# Mutating a minibinder against a Bifidobacterium EIIA protein

The target is the phosphoenolpyruvate-dependent sugar PTS family porter, EIIA 2, from Bifidobacterium scardovii.

Target sequence: MRCLTIWEPDTSIPDKRTLIDAVATYLSGQGLVGDRCAAAEALRLRESLGDTLIAPHLAIPHAMSDAVNESVVLFVKLRDGLDDWQPGATVDRYLFTLIPERPPTADLEAIKSLYTRLADDRTLEALAGGGPSDVLTVLQQERN

Starting binder sequence: DDDDDDPYRLLYAFLQFATAILKGLRQLEEEARGGGRDRERLERRREQLRERFRDIMDVFMEEIERALQ

The two are predicted to dock like this:
Amino acid sequence: MRCLTIWEPDTSIPDKRTLIDAVATYLSGQGLVGDRCAAAEALRLRESLGDTLIAPHLAIPHAMSDAVNESVVLFVKLRDGLDDWQPGATVDRYLFTLIPERPPTADLEAIKSLYTRLADDRTLEALAGGGPSDVLTVLQQERN
Amino acid sequence: DDDDDDPYRLLYAFLQFATAILKGLRQLEEEARGGGRDRERLERRREQLRERFRDIMDVFMEEIERALQ
């Protein structure tokens, strides 16, 4: 499973729709997403079922879609948080997880490990408040 | 008997279930931080939920892996 970060990009990202489109575009440029529009729509559809905010300023948006070529975790830290991700919150940290509709079996343990570790205070503190190297460290950890 | 045995549908349910529990842990932490008479009880419940979460995630993934065979 690929682990990527985007840290405070210079590109203007003023709202939820723009962020999701930028993520899909970035991952398409990496060869990880084939159908950019379908990947963005899958993310929007998932968020419409209920927000993924697991800490005051951290969301974990995710999707499974045929538009995804390879399982990827992308952490995005925005310079300025978004006010339209969740009413009543300003969100500037996003752990995007995109998965093919039929991922290879090798990806399953990495996905379980990542989502289980999100309950650990150490992992959550790094994602919710850490710098770029702290975030990469916890995302690249593998556990059995 | 139904689509619930599809391992890829189970994997999506896994992500949704995990997210719901993680949101519940956040809510318990926020309530405990409110400083009410229930602070210690809420912290104990949060820790209990975290322990159960790890166990449930293992079982859930075993079901997905079994369905893939």
């Amino acid at each position: 499973m690929r682990c990527l970060t985007i840290w405070e990009p210079d590109t203007s990202i003023p709202d939820k729709r723009t962020l999701i489109d930028a993520v899909a575009t970035y991952l398409s440029g990496q060869g990880l997403v084939g159908d950019r529009c379908a990947a963005a729509e899958a993310l929007r559809l998932r968020e419409s079922l209920g927000d993924t905010l697991i800490a005051p300023h951290l969301a974990i948006p995710h999707a499974m879609s045929d538009a995804v070529n390879e399982s990827v975790v992308l952490f995005v830290k925005l310079r300025d948080g978004l006010d339209d991700w969740q009413p009543g919150a300003t969100v500037d940290r996003y752990l995007f997880t995109l998965i093919p509709e039929r991922p290879p079996t090798a990806d399953l343990e990495a996905i379980k490990s990542l989502y289980t570790r999100l309950a650990d205070d150490r992992t959550l503190e790094a994602l919710a408040g850490g710098g770029p190297s702290d975030v990469l460290t916890v995302l690249q950890q593998e556990r059995n | 008997d139904d689509d619930d045995d599809d391992p890829y549908r189970l994997l999506y349910a896994f992500l949704q279930f995990a997210t719901a529990i993680l949101k519940g842990l956040r809510q318990l932490e926020e309530e405990a931080r409110g400083g009410g008479r229930d602070r210690e009880r809420l912290e104990r419940r949060r820790e209990q939920l975290r322990e159960r979460f790890r166990d449930i995630m293992d079982v859930f993934m075993e079901e997905i892996e079994r369905a893939l065979q």

All structures here are computed, and every verdict on binding is a prediction drawn from them rather than a measurement.

## T19N/I64L

Would the T19N/I64L variant be a stronger or a weaker candidate than the starting design, which is the current lead? Far weaker, the prediction says, so neither mutation is kept.

On the binder's first helix, N19 meets target T52 and I60 as threonine did, but presents a polar amide without threonine's methyl group. On the second helix, L64 sits more firmly against target L108. Binder K23 also loses its hydrogen bond to the backbone of target D51. Poorer packing around position 19 is plausible, but the mutations cannot be separated.

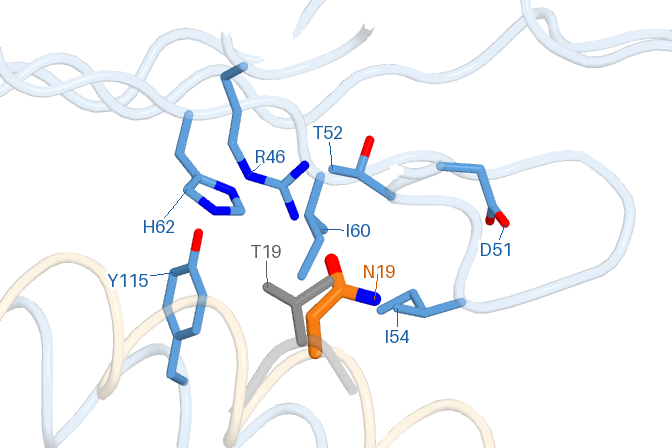
T19N near target T52, I54 and I60, with the old side chain gray, the new one orange and target residues blue. Dashes in these pictures mark polar contacts in a single prediction; the discussion ignores those that don't recur across predictions.

## Y8A/K23G

Should Y8A/K23G be considered a gain-of-binding variant? No, it is predicted to lose binding and is set aside.

Early in the first helix, binder Y8 lies against target R102 and P103, whereas alanine reaches only P103. Farther along, glycine gives up the salt bridge and backbone hydrogen bond that K23 makes with target D51. Glycine also tends to destabilize helices, and either mutation could contribute.

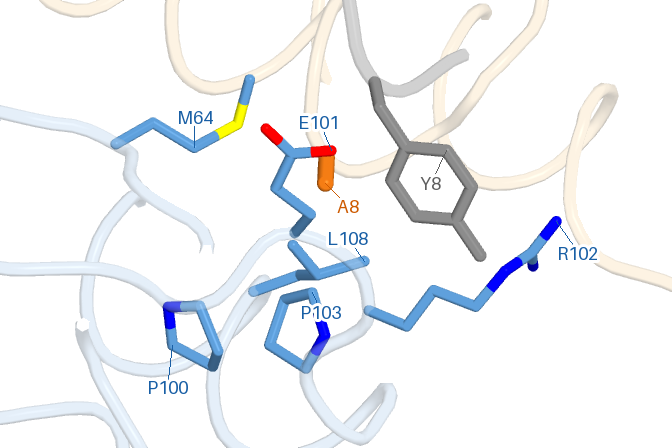
Y8A beside target R102 and P103.

## Y8E/R50K

Does the Y8E/R50K variant bind the target more tightly than the current lead? No, about as tightly in the model, and the lead stays.

Binder E8 trades the tyrosine's packing for a salt bridge with target R102 and contacts with M64 and E101. On the second helix, binder K50 preserves arginine's salt bridge to target D121 but drops its hydrogen bond to the A119 backbone. Gains and losses may cancel.

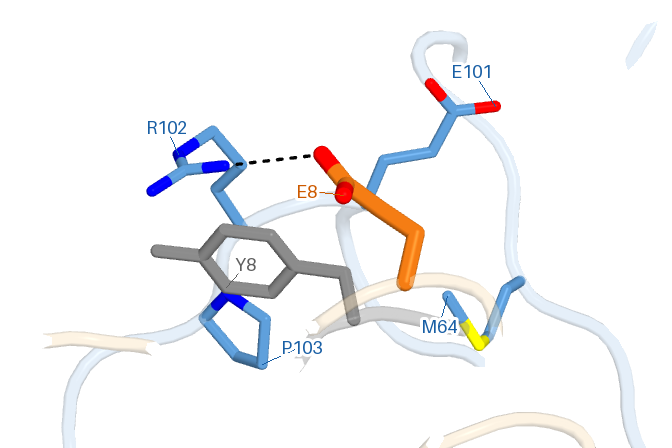
Y8E among target M64, E101, R102 and P103.

## L22M

Is L22M likely to hurt the interaction with the target? Yes, it is expected to hurt badly and is rejected.

Binder L22, on the first helix, nestles among target I54, L118 and A119. Methionine keeps I54 and L118 but exchanges A119 for Y115. Both side chains are hydrophobic, so the site probably prefers leucine's branched shape to a longer, more flexible chain.

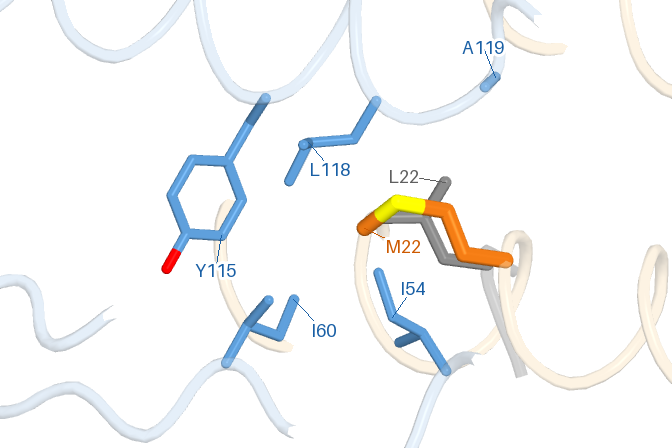
L22M among target I54, Y115, L118 and A119.

## R54I

Is complex formation favored or disfavored by R54I? Disfavored, by prediction, so arginine stays.

From the second helix, binder R54 rests on target T116 and forms a salt bridge with D120. Isoleucine only grazes T116 and has no charge to offer, while binder L15 loses touch with target M64. The contacts do not reveal which difference matters.

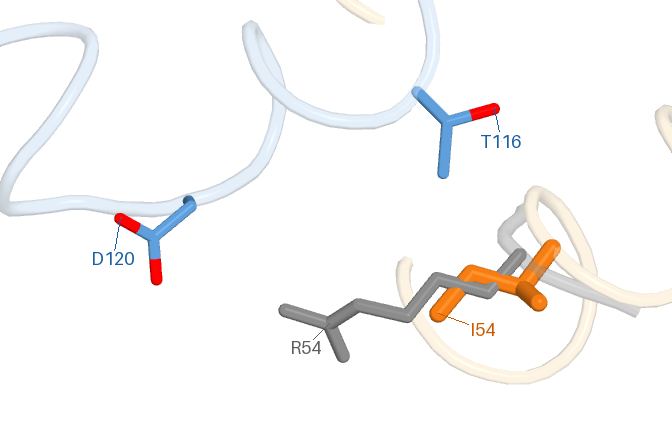
R54I beside target T116 and D120.

## Y12W

Would Y12W make a stronger or a weaker candidate? Stronger, the model suggests, and this variant becomes the current lead.

Binder Y12, on the first helix, contacts target R46 and M64. Tryptophan keeps both and extends to target H62 and A63, so its larger ring appears to cover surface that tyrosine leaves open. Its neighbors benefit too: binder Q16 gains a hydrogen bond to target R46, and binder L11 reaches target I111.

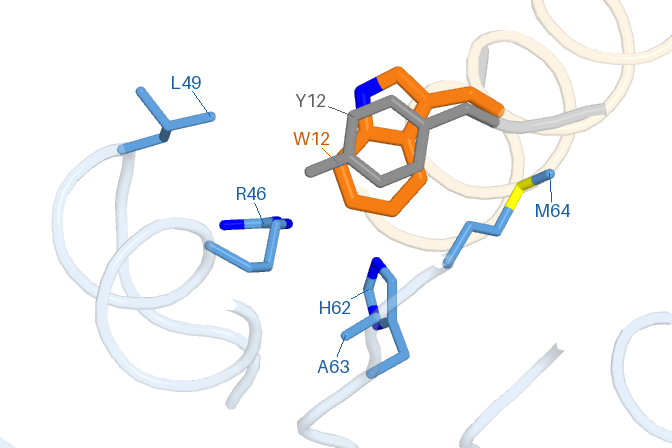
Y12W beside target R46, H62, A63 and M64.

## Y8L/T19G

Does Y8L/T19G count as a gain-of-binding variant? No, the predicted loss is large, and the Y12W design remains the current lead.

In that lead, binder Y8 leans on target R102 and P103, and binder T19 on target T52. The variant cannot be placed reliably on the target, so its contacts are unknown. Glycine in the middle of the binding helix could remove packing and loosen the helix, but leucine may share the blame.

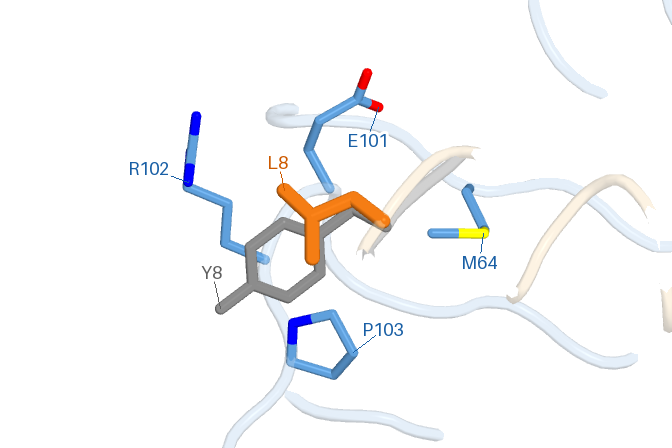
Y8L near target R102 and P103, with the variant laid onto the earlier design's pose.

## Y8E/M57Y

Does Y8E/M57Y bind more tightly than the current lead? No, it is modelled as binding much less tightly and is dropped.

This time binder E8 touches target M64 without pairing with R102. On the second helix, M57 lies against target Y115, whereas the bulkier tyrosine meets K112 and T116 instead. The salt bridge from binder D58 to target K112 disappears. Y8E was tolerated alongside R50K, which casts suspicion on M57Y without isolating it.

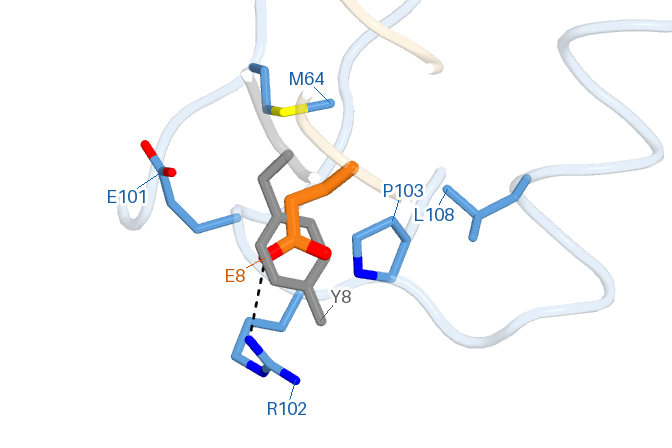
Y8E near target M64, R102 and P103.

## M61F

Is M61F likely to hurt the interaction? No, the predicted interaction stays about the same, and the lead keeps methionine.

At this second-helix position, both side chains contact target L108 and K112. The patch seems to accept either a flexible hydrophobic chain or an aromatic ring, and the extra bulk finds no new partner.

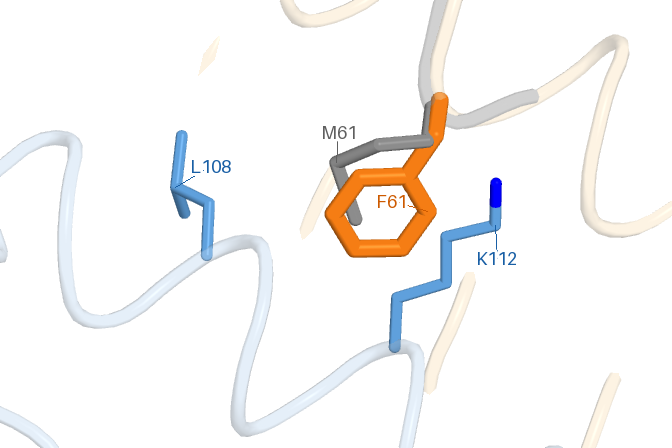
M61F beside target L108 and K112.

## Q16N

Is complex formation favored or disfavored by Q16N? Neither; it is computed to be roughly unaffected, so glutamine stays.

Binder Q16, a helical turn from W12, hydrogen bonds to target R46 and H62. Asparagine is one carbon shorter but makes the same bonds, suggesting that the amide matters more than its exact reach.

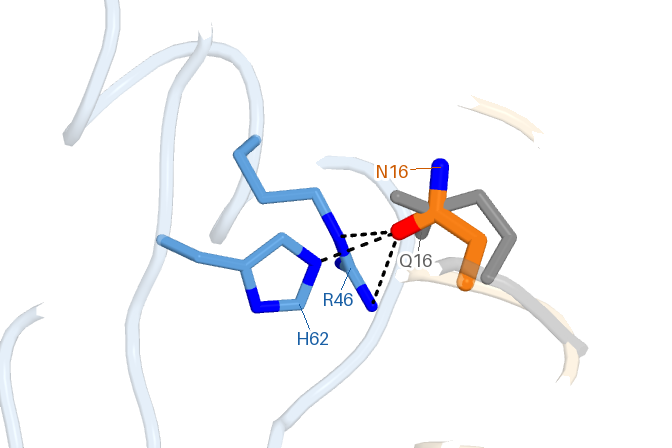
Q16N beside target R46 and H62.

## L11N/L22V

Would L11N/L22V be a stronger or a weaker candidate? Much weaker, according to the prediction, and it is discarded.

Binder L11, on the first helix, fills a hydrophobic patch formed by target M64, P103, L108 and I111. Asparagine retains only M64, adding a hydrogen bond to its backbone. The shorter V22 keeps target I54 but leaves L118 and A119 for T52 and I60. Binder Y8 loses its usual partners too, so shrinking these nonpolar anchors together seems to shift the helix.

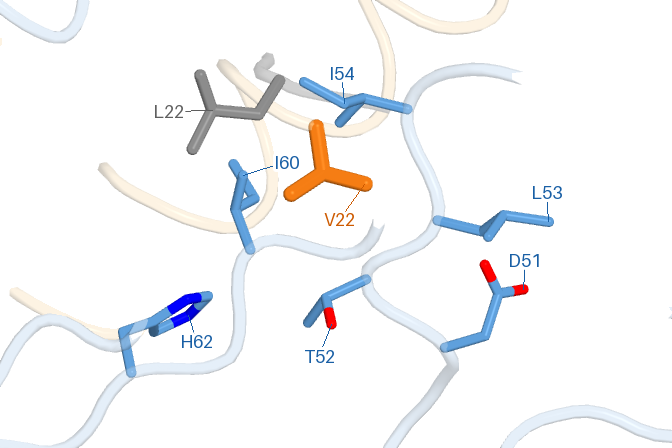
L22V near target T52, I54 and I60, with the old binder laid onto the new pose.

## L22A/E30S

Should L22A/E30S be considered a gain-of-binding variant? No, it is expected to lose a great deal of binding and goes no further.

Binder A22 still touches target I54 but falls short of L118 and A119. Near the end of the first helix, serine gives up only the faint contact between E30 and target P56. The bridge from binder R54 to target D120 also goes. Given the other results at position 22, the underfilled pocket is the likelier cause, though it is not tested alone.

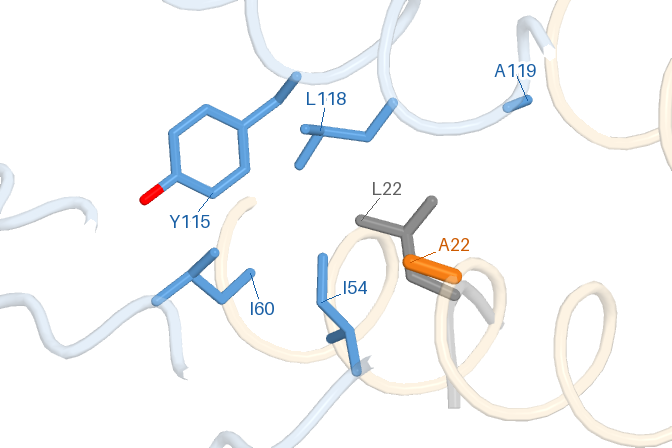
L22A among target I54, L118 and A119.

## L15T

Does L15T bind more tightly than the current lead? No, far less tightly by prediction, so leucine stays.

Binder L15, central on the first helix, sits between target H62, M64 and Y115. Threonine hydrogen bonds to H62 but reaches neither of the others, and binder Q16 loses its bonds to target R46 and H62. The new polar contact apparently cannot repay the lost packing and the disturbance next door.

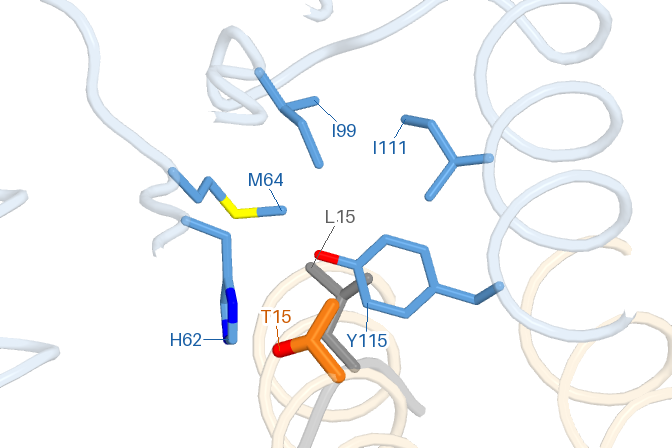
L15T among target H62, M64 and Y115.

## D58E/L68T

Is D58E/L68T likely to hurt the interaction? Yes, the model indicates that it does, and the lead is unchanged.

On the second helix, binder E58 maintains aspartate's salt bridge with target K112. Near the binder's C terminus, L68 brushes target T105 and L108, and threonine brushes only L108. These small differences do not explain the decline.

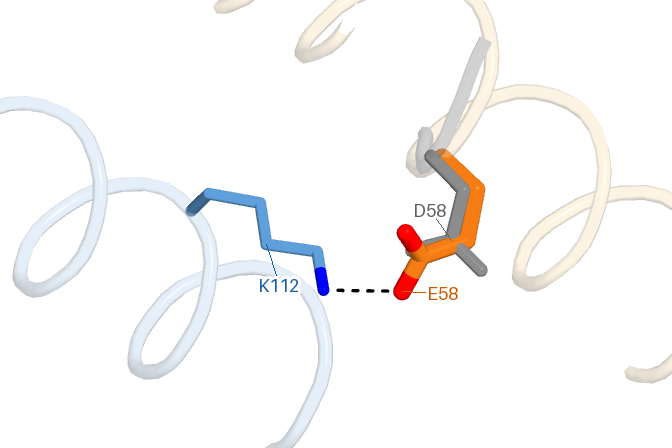
D58E beside target K112.

## L22M with W12 present

Is complex formation favored or disfavored by L22M now that the current lead carries W12? Disfavored in the prediction, less severely than before, and it is again rejected.

Binder M22 touches target I54, I60, Y115 and L118 but again misses A119, and binder R26 loses contact with target L53. Reaching more neighbors does not seem to make up for leucine's fit.

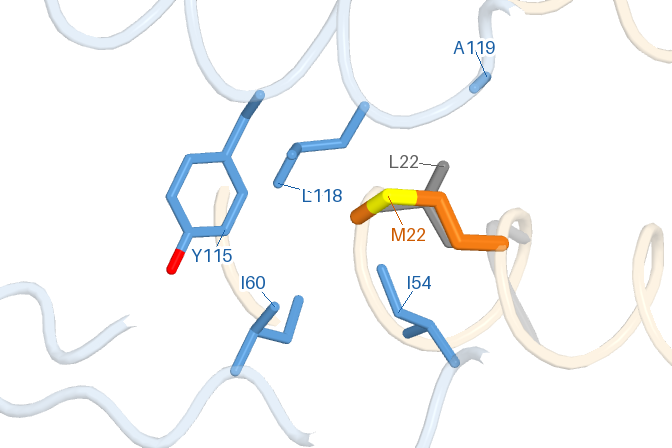
L22M among target I54, I60, Y115, L118 and A119.

## R54H

Would R54H make a stronger or a weaker candidate? Neither; the model rates it about equivalent, and the lead retains arginine.

Binder H54 makes no lasting contact with the target, giving up both T116 and the salt bridge to D120. That bridge therefore looks dispensable here. The earlier cost of isoleucine may instead reflect a branched, nonpolar side chain on an exposed stretch of helix, although the two trials start from different leads.

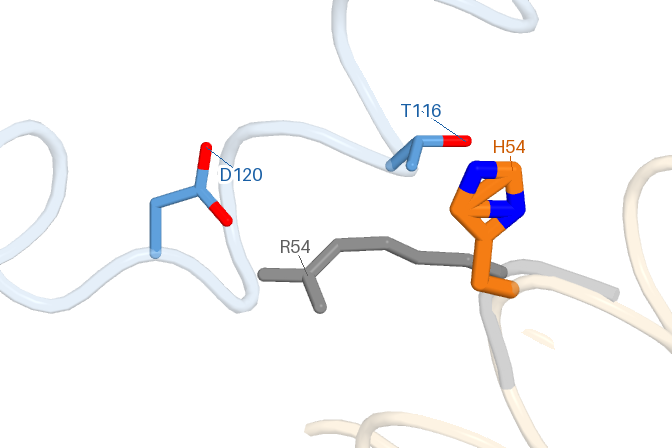
R54H beside target T116 and D120.

## G24Q/R50K

Should G24Q/R50K be considered a gain-of-binding variant? Yes, it is predicted to gain binding and becomes the current lead.

Binder position 24, on the first helix, has no persistent target contact as either glycine or glutamine. K50 again keeps the salt bridge to target D121 and the contact with A119 while losing the backbone hydrogen bond, and binder E47 ends up near the like-charged D121. These contacts do not explain the gain. Glutamine may stabilize the helix better than glycine, but neither mutation is tested alone.

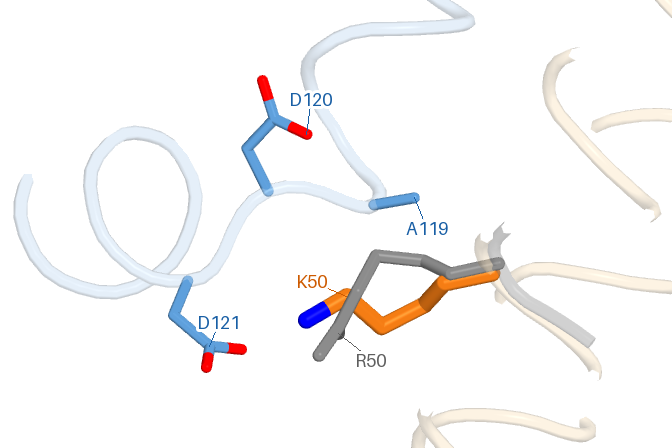
R50K beside target A119, D120 and D121.

## What this target wants from a binder

The best design overall carries Y12W/G24Q/R50K. It is predicted to bind far better than the starting design, with a confidently modelled interface.

Final binder sequence: DDDDDDPYRLLWAFLQFATAILKQLRQLEEEARGGGRDRERLERRREQLKERFRDIMDVFMEEIERALQ

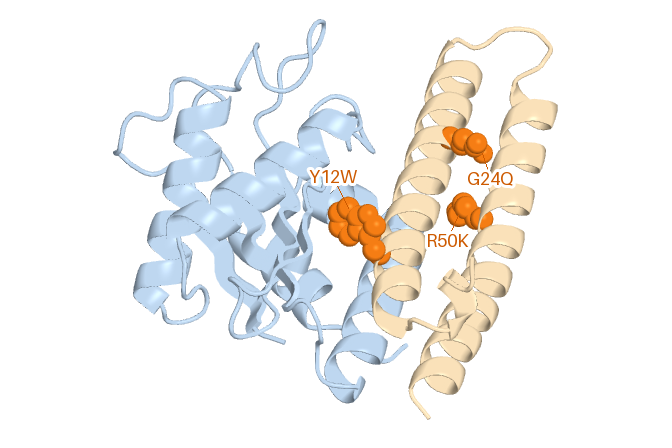
The final complex, with the target pale blue, the binder pale orange and side chains that differ from the start as orange spheres.

The predictions favor a hydrophobic stripe along the binder's first helix. Leucine at 15 fits between target H62, M64 and Y115, and leucine at 22 fits among target I54, L118 and A119. A large aromatic at 12, tryptophan rather than tyrosine, covers target R46 and H62 through M64. Paired mutations give less direct support for keeping binder L11, T19 and M57.

Around that stripe, the models accept either amide at binder position 16, facing target R46 and H62, and methionine or phenylalanine at 61. Binder K23, K50 and D58 complement target D51, D121 and K112, though their individual worth is untested. The salt bridge from binder R54 appears optional.

The predictions argue against smaller or polar residues at the leucine anchors, methionine at 22 and isoleucine at 54. They also hint that glycine is best kept out of the first helix, even at positions that do not touch the target.